Mutations in an antibody Fv modeled against a DUF7683 domain

The site on this DUF7683 domain-containing protein from Weeksellaceae posed a mixed chemical problem. Its strands and loops placed aromatic and aliphatic side chains beside acidic ones and exposed backbone, so a binder had to cover nonpolar surface while still giving the polar groups partners. All structures and effects on binding described here were computed, and none has been tested by experiment.

Target sequence: MNTSKTIEVYKRDEENPNKTYNLEFIKDYDISNISIKELKSIIIPIDDDVNLFLMYTLNVFQLTKIQELSNVFFDIDDNKYIYMFSQYST

Starting Fv: VH: QVQLVQSGAEVKKPGASVKVSCRASGYTLDRYILHWVRQAPGQGLEWMGWSIAFLGASNYTQKFQGRVTLTTDTSINTAYMELSRLRPDDTAVYYCARQRLVRLRHLRMEPWGQGTLVTVSS VL: QSVLTQPPSASGSPGQSVTISCTGTSNDDEYYNYVSWYQHHPGKAPKLMIYEFSKRPSGVPDRFSGSKSGNTASLTVSGLQAEDEADYYCNSNDRKPIVVFGGGTKLTVL

Structure prediction before any mutation:
């Protein structure tokens, strides 16, 4: 089965004083042109997730590497946004 | 294999608070989305909120904003839902439910806890 | 404010097919993603029947199917059996994401 690969962008709003954050989906980027093999050089699987089926938060270094591999330009601001890699079936 | 076991039934007076626990076995809670859902007598399912421990993130319906607190103690693999300023119409069965952290917007709640009856009576 | 509308009841005879609808309304945050369906027998926890509009988890019979057309998701139960008598709920989320359940449909097997 084919999957789509995306980076979802969420805005994080700080909540006083309970230390929990609301998340708001802003947009996603399609990076399906990169293979899972290529992505595994950047994203280290947790547990036995050898195909990266779990969701992974990405740091600036990982985002920059994926931007170079995919030729997709990301608007990167890790002070304001959380970036999550995920897959879904089409 | 994978189970969510909730704390037992509670009887509360109006104005009090209740804290329902949800303990996971077979996996760790910190990398999953945990949902809280309730059903009042004669009513449908009502979603209350979710939490993701490793992100320090949670969302709630507006109805519960300010009254619900969702926490997780990862050292004992247990999540908590605390509802304050209880009213009689908070009488309900409260469920926890897991979602694999695959995508936040792709809802797939399984498994569910067995439910916890909270009765609020004057 | 997101709302999912289901018919309050549905019925069918054993062996027939029944379809239950779940329709989103036009709201500021109505950009719905995927819809899931849950079966709820009184006294038990809800059970996931369908996710991502049309996918079945392991252990759910293929006589349960889901589909989407426009702003409406549908659950179809074919080959209706007595144990299918239950309440059925759809859910989805908005952009935040905040989760909403439909009002539920009581399915009666005649």
């Amino acid at each position: 089965m084919n999957t789509s690969k995306t980076i979802e962008v969420y805005k994080r709003d700080e909540e006083n004083p309970n230390k929990t954050y609301n998340l708001e989906f802003i947009k996603d980027y399609d990076i399906s042109n990169i293979s899972i093999k290529e992505l595994k050089s950047i994203i280290i699987p947790i547990d036995d997730d050898v195909n990266l089926f779990l969701m992974y938060t990405l740091n600036v270094f990982q985002l920059t590497k994926i931007q170079e591999l995919s030729n997709v330009f990301f608007d990167i601001d890790d002070n304001k946004y959380i970036y999550m890699f995920s897959q879904y079936s089409t | 294999q994978v189970q969510l076991v909730q704390s037992g039934a509670e009887v509360k007076k109006p104005g009090a608070s209740v804290k329902v626990s949800c303990r996971a076995s077979g996996y760790t809670l910190d990398r999953y989305i945990l949902h809280w859902v309730r059903q009042a007598p004669g009513q449908g399912l009502e979603w209350m909120g979710w939490s993701i421990a490793f992100l320090g993130a949670s969302n709630y319906t507006q109805k519960f904003q300010g009254r619900v607190t969702l926490t997780t103690d990862t050292s004992i693999n247990t999540a908590y839902m605390e509802l304050s300023r209880l009213r009689p119409d908070d009488t309900a069965v409260y469920y926890c439910a897991r979602q694999r952290l695959v995508r936040l917007r792709h809802l797939r709640m399984e498994p569910w806890g067995q439910g916890t009856l909270v009765t609020v009576s004057s | 404010q997101s709302v999912l509308t289901q018919p309050p009841s549905a019925s069918g005879s054993p062996g027939q097919s029944v379809t239950i609808s779940c329709t989103g309304t036009s709201n500021d945050d109505e950009y719905y993603n995927y819809v899931s369906w849950y079966q709820h027998h009184p006294g038990k926890a809800p059970k996931l029947m369908i996710y991502e509009f049309s996918k079945r988890p392991s252990g759910v019979p293929d006589r349960f199917s889901g589909s989407k057309s426009g702003n409406t998701a549908s659950l179809t139960v074919s080959g209706l059996q007595a144990e299918d008598e239950a309440d059925y709920y759809c859910n989805s989320n908005d952009r935040k994401p905040i989760v909403v359940f439909g009002g539920g449909t009581k399915l009666t097997v005649l």

Residues are numbered sequentially along each chain, without an antibody numbering scheme. In the starting model, VH CDR-H2 ran alongside target residues T20 to L23, CDR-H3 reached target E8, Y10, M55, M84 and Y88, and VL CDR-L3 met the backbone of target F25. Each mutant was made from the best design so far and compared with it.

Mutant 1. Two VH mutations were combined, G to R at position 56 in CDR-H2 and V to I at position 102 in CDR-H3. G56 had formed a backbone hydrogen bond with target Y21, while V102 only grazed target F53, L54, M55 and S86. The pair was predicted to be neutral and was not kept. R56 preserved the backbone bond and added a hydrogen bond to the backbone of target K19, and I102 made only slight contact with target M55. Either both mutations mattered little or their effects canceled.

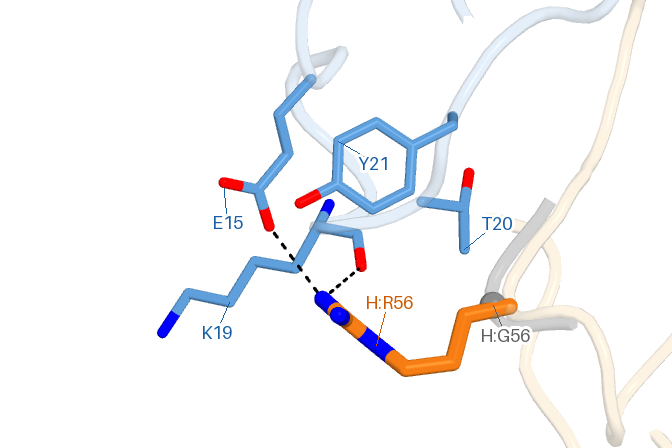
VH G to R at position 56 near target E15, K19, T20 and Y21, with the old side chain in gray, the new one in orange and target residues in blue. Each close-up shows one of several predicted models, with close polar atoms joined by dashes; only those that persist from model to model count as bonds in the text.

Mutant 2. In VH CDR-H3, L to V at position 104 was paired with R to K at position 105. L104 had rested against target Y10 and M84, and R105 had formed a salt bridge with target E8 while lying against F25. This mutant ranked far worse, and its binding mode could not be modeled reliably. Both substitutions preserved chemical class but shortened the side chain, so lost reach was a possible cause, although neither could be blamed individually.

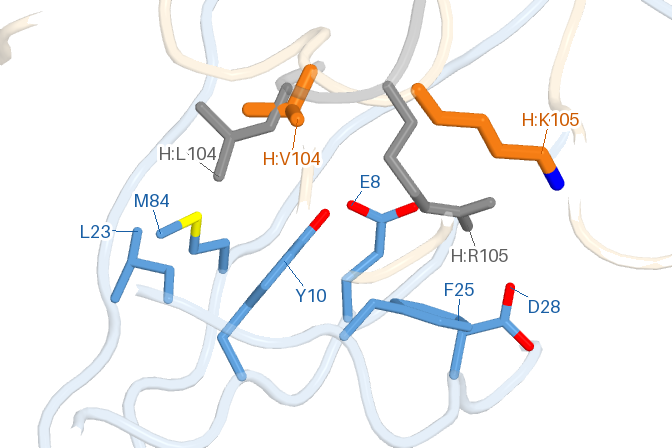
VH L to V at position 104 and R to K at position 105, overlaid on the earlier pose near target E8, Y10, F25, D28 and M84.

Mutant 3. The VH leucine that contacted target Y10 and M84 was changed alone, L to R at position 104. The mutation was predicted to be strongly deleterious, leaving no dependable model of the complex. Placing a long, charged side chain against an aromatic ring and a methionine probably cost both hydration and nonpolar fit.

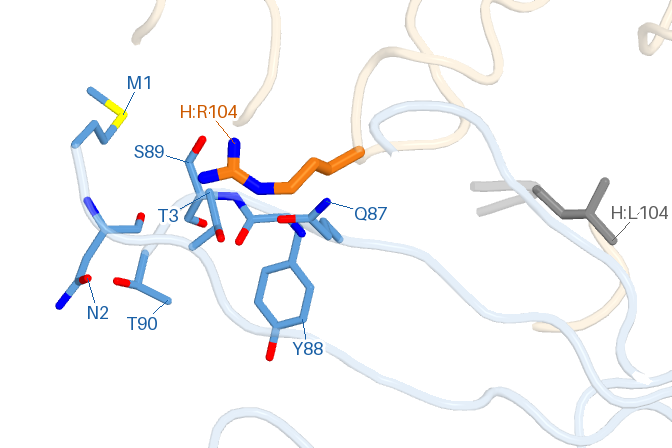
VH L to R at position 104, with target residues including M1, N2, Q87 and Y88 drawn on the earlier pose.

Mutant 4. VH CDR-H2 received F to W at position 54, where the phenylalanine had only brushed target M55 and T57. The ranking was essentially unchanged, and the starting design was retained. W54 packed against target T57, while VH L55 gained contact with target M84 and VH T69 with target N18. The larger ring apparently had room, but the added contacts brought no net predicted benefit.

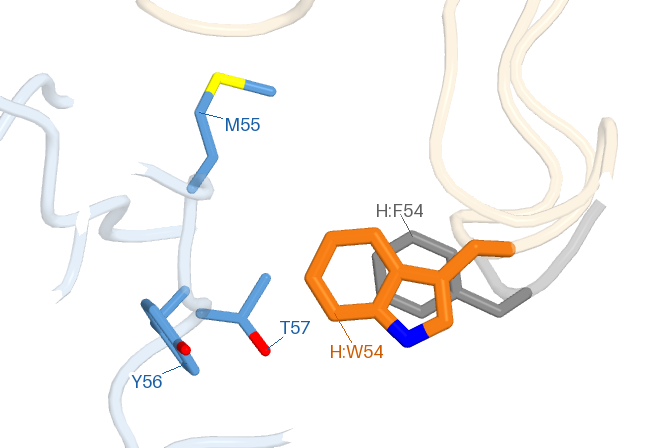
VH F to W at position 54 beside target M55, Y56 and T57.

Mutant 5. The mutation G to Q at position 56 of VH replaced the glycine whose backbone paired with target Y21. It was predicted to be neutral and was set aside. Q56 made the same backbone hydrogen bond and nothing more. That bond evidently did not require glycine, as expected for an interaction between main-chain atoms.

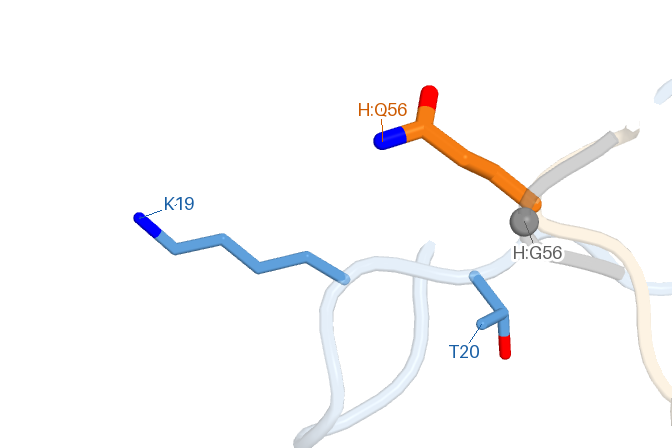
VH G to Q at position 56 near target K19 and T20.

Mutant 6. Further along VH CDR-H2, N to L at position 59 replaced a residue that lay against target N22 and hydrogen-bonded to the backbone of target L23. The design ranked far worse, and its placement on the target became uncertain. Leucine resembles asparagine in size but has no amide, so it may have left a target backbone group without a partner.

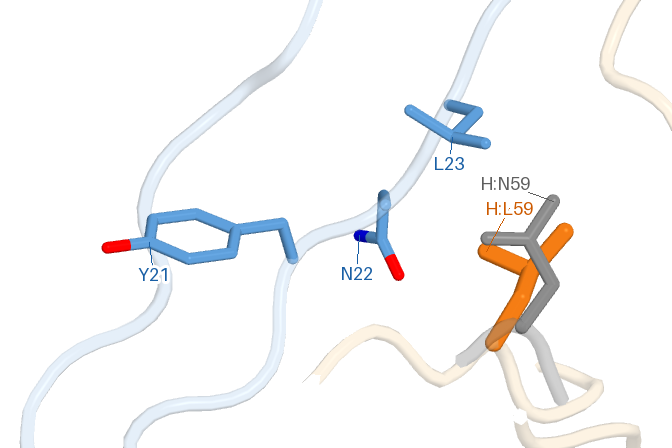
VH N to L at position 59, overlaid on the earlier pose beside target Y21, N22 and L23.

Mutant 7. V to Q at position 102 of VH was combined with P to L at position 97 of VL, in CDR-L3. Both original residues had been marginal, V102 near target F53, L54, M55 and S86, and P97 near target Y10 and L23. The combination ranked better and became the best design so far. Q102 still made only glancing contacts, whereas L97 packed against target Y10. VH R105 also gained a salt bridge with target D28, VL R95 another hydrogen bond to the backbone of target F25, and VL K96 contact with target E24. Better coverage of the tyrosine or a shift in the loops could have helped, but the two mutations were not separated.

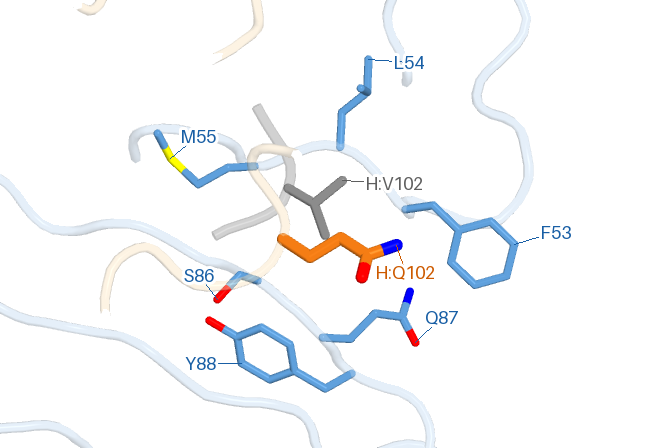
VH V to Q at position 102 near target F53, L54, M55, S86, Q87 and Y88.

Mutant 8. R to K at position 105 of VH was next made alone. The arginine now bridged target E8 and D28 and lay against F25. The mutation was predicted to be deleterious and was discarded. K105 formed neither salt bridge and only skimmed target F25 and D28, while VH L101 lost its backbone bond with target M55. Positive charge alone thus seemed insufficient, probably because the broad guanidinium group can span carboxylates that the shorter lysine cannot.

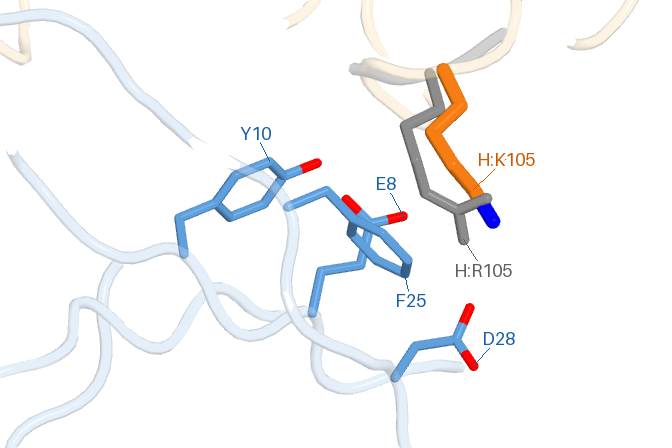
VH R to K at position 105 among target E8, Y10, F25 and D28.

Mutant 9. VH underwent Q to A at position 102, where glutamine had been loosely associated with target F53, S86 and Q87. Predicted to be beneficial, the alanine was carried forward together with VL L97. A102 packed against target L54 and M55, VH Y32 reached target L54, and VH L55 met target M84, although VH L101 lost its contacts with target M55. Valine, isoleucine and glutamine had all made only light contact here, which suggested that a small methyl group let the loop settle closer to this nonpolar patch.

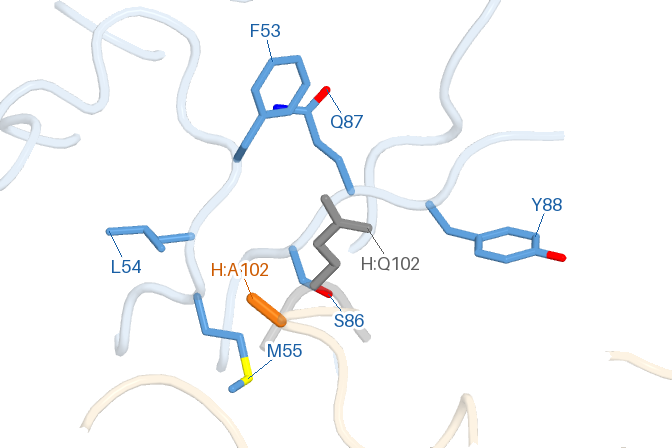
VH Q to A at position 102 near target F53, L54, M55 and S86.

Mutant 10. A to Q at position 102 of VH was combined with R to S at position 95 of VL. A102 had contacted target L54 and M55, and R95 had formed a salt bridge with target E24 and hydrogen bonds to the backbone of F25. The mutant ranked worse and was dropped. Q102 returned to glancing contacts, S95 kept only the main-chain pairing with target F25, and VH R103 lost its hydrogen bonds to target T6 and S86. Since glutamine had already ranked below alanine, any separate cost of the serine remained unresolved.

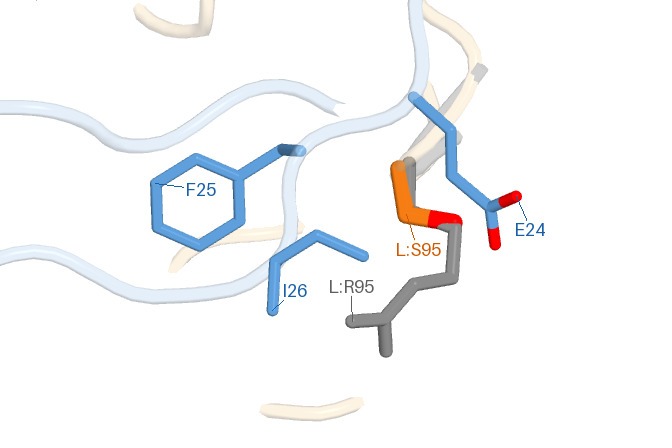
VL R to S at position 95 beside target E24, F25 and I26.

Mutant 11. F to Y at position 54 of VH added a hydroxyl to a ring that by now packed against target M55 and T57. The predicted effect was deleterious. Y54 stayed against target M55 and hydrogen-bonded to T57, but VH Y32 and A102 lost contact with target L54, and VH R103 lost its bond to target S86. As tryptophan had been tolerated in the starting design, size alone was an unlikely cause. Satisfying the hydroxyl may instead have shifted the neighboring loops.

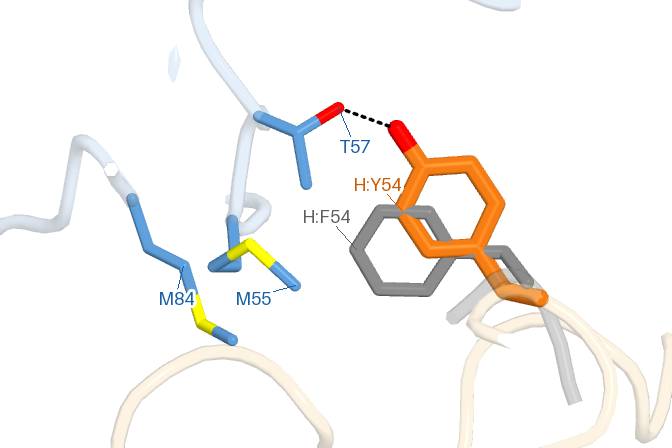
VH F to Y at position 54 near target M55, T57 and M84.

Mutant 12. L to M at position 104 of VH altered the side chain nestled among target Y10, M55 and M84. This design ranked worse than its parent. M104 touched the same residues, and new contacts joined VH R103 to target Y88 and VL L97 to target Y10. However, the packing on target L54 and the bond from VH R103 to target S86 disappeared. Nonpolar character was apparently not enough, and the branched shape of leucine may have held CDR-H3 in better register.

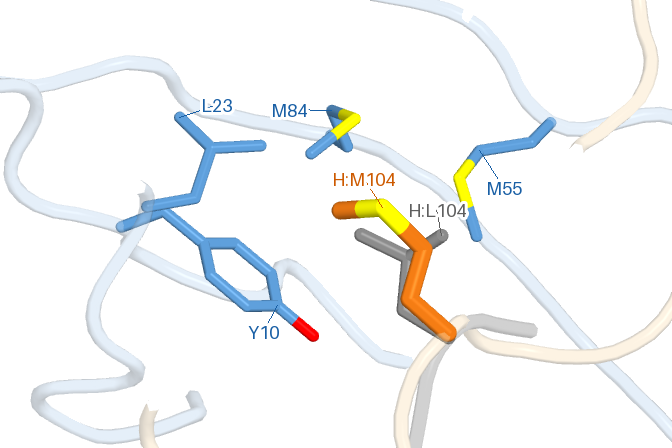
VH L to M at position 104 among target Y10, L23, M55 and M84.

Mutant 13. In VL CDR-L3, N to A at position 93 replaced a residue that had no persistent contact with the target. The mutation was predicted to be strongly deleterious. A93 did not engage the target either, yet VH Y32 and A102 lost target L54, and VH F54 lost target M55. Direct contacts could not explain the result, but the asparagine may have supported the loop arrangement from within the Fv.

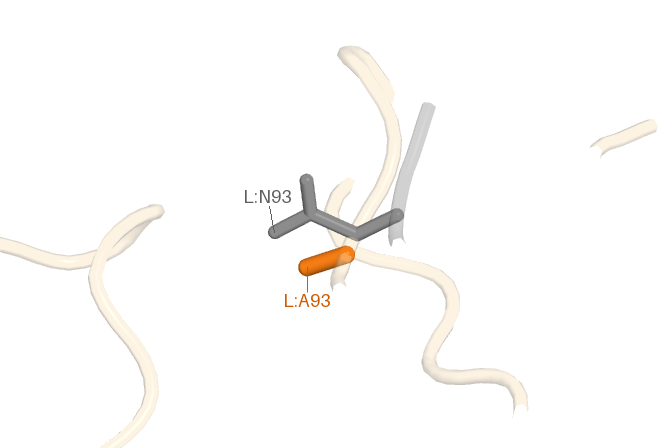
VL N to A at position 93, with no target residue close enough to be drawn.

Mutant 14. VH CDR-H1 received R to Y at position 31, where arginine had lain against target I46 and hydrogen-bonded to the backbone of target M55. A worse ranking followed. Y31 maintained the contact with I46 but not the hydrogen bond, and bonds from VH R103 to target T6 and from VL R95 to target F25 were also lost. Arginine probably suited this spot because it offered both an aliphatic stem and a flexibly placed hydrogen-bond donor.

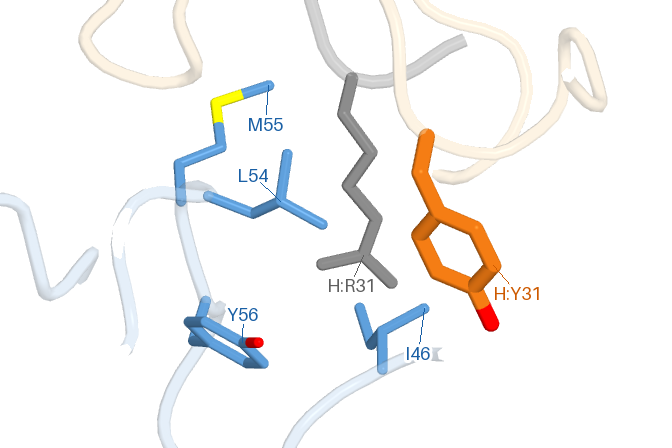
VH R to Y at position 31 near target I46, L54, M55 and Y56.

Mutant 15. L to F at position 104 of VH was paired with L to Y at position 97 of VL. L104 had packed among target Y10, M55 and M84, while L97 now touched Y10 only lightly. The pair ranked far worse and yielded no convincing bound arrangement. Two added rings may have crowded the space around target Y10, although their individual effects were unknown.

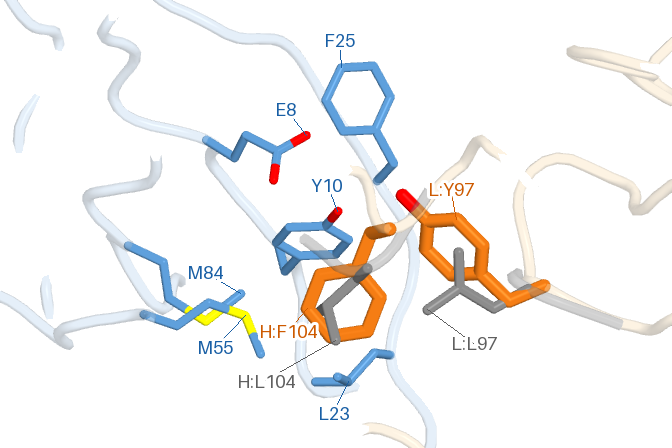
VH L to F at position 104 and VL L to Y at position 97, overlaid on the earlier pose near target Y10, L23, F25, M55 and M84.

Mutant 16. H to F at position 106 of VH exchanged the CDR-H3 ring that rested on target Y88. The substitution was predicted to be deleterious. F106 still packed against Y88, but VH R103 lost its hydrogen bond to target S86. The smaller, polar imidazole may have better accommodated that nearby interaction, though the contacts offered only a partial explanation.

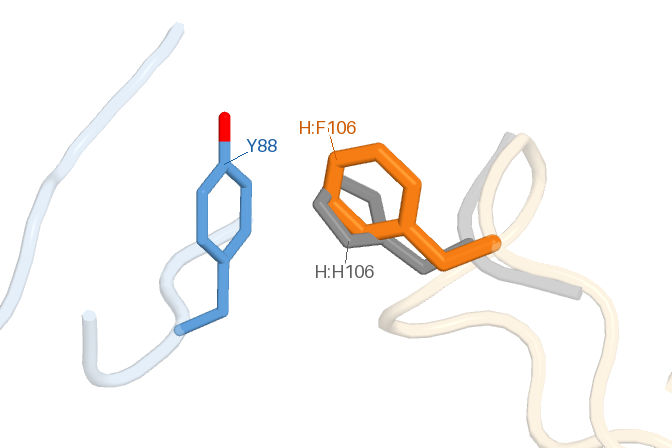
VH H to F at position 106 beside target Y88.

Mutant 17. G to R at position 56 of VH was introduced alone, into the design carrying VH A102 and VL L97. The glycine had contributed only its backbone bond with target Y21. This mutant ranked better and became the best design so far. R56 kept the bond and also packed against Y21, a contact seen with neither glutamine in mutant 5 nor arginine in mutant 1. That packing plausibly supplied the gain. The earlier neutral result with arginine may have reflected the different background or the accompanying isoleucine.

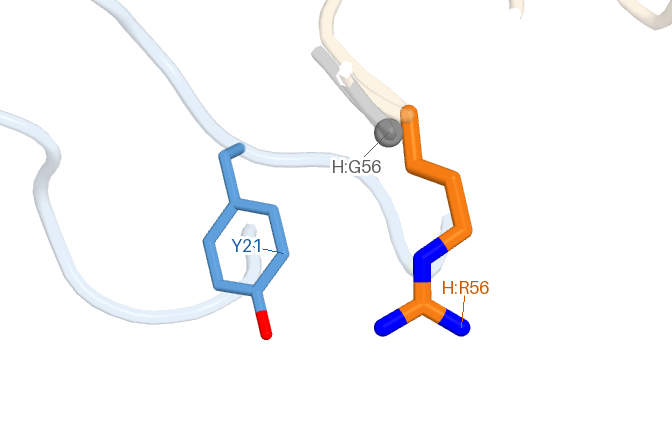
VH G to R at position 56 beside target Y21.

The best design overall was mutant 17, which ranked far better than the start and had a confidently predicted interface. Its net mutations were G to R at position 56 and V to A at position 102 in VH, and P to L at position 97 in VL.

Final Fv: VH: QVQLVQSGAEVKKPGASVKVSCRASGYTLDRYILHWVRQAPGQGLEWMGWSIAFLRASNYTQKFQGRVTLTTDTSINTAYMELSRLRPDDTAVYYCARQRLARLRHLRMEPWGQGTLVTVSS VL: QSVLTQPPSASGSPGQSVTISCTGTSNDDEYYNYVSWYQHHPGKAPKLMIYEFSKRPSGVPDRFSGSKSGNTASLTVSGLQAEDEADYYCNSNDRKLIVVFGGGTKLTVL

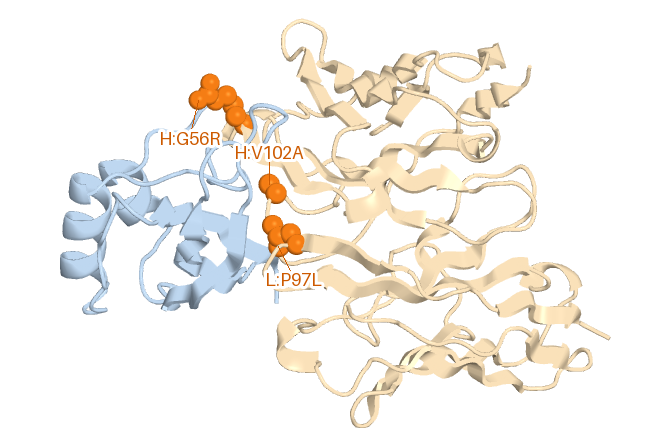
The whole final complex, with the target in pale blue, the binder in pale orange and side chains that differ from the start as orange spheres.

The predictions favored a closely fitted nonpolar center flanked by arginines. In VH CDR-H3, this meant leucine at 104 against target Y10, M55 and M84, a small alanine at 102 against target L54, arginine at 105 between target E8 and D28, and histidine at 106 on target Y88. VH R103 engaged target T6, E8, S86 and Y88 but was never varied. Around this center, the models favored VH R31 at target I46 and M55, VH F54 on target M55 and T57, and backbone pairing of CDR-H2 with target Y21, supplemented by the packing of VH R56. VL R95 anchored the backbone of target F25, while VL L97 was retained without an isolated test or a firm final contact.

The predictions argued against replacing VH L104, substituting lysine for VH R105, or putting tyrosine at VH 31 or 54 or phenylalanine at VH 106. They also favored keeping the asparagines at VH 59 and VL 93, although neither was a steady contact in the final model. Preserving chemical class or adding a hydrogen bond did not ensure a better ranking, and several such changes coincided with lost contacts in neighboring loops.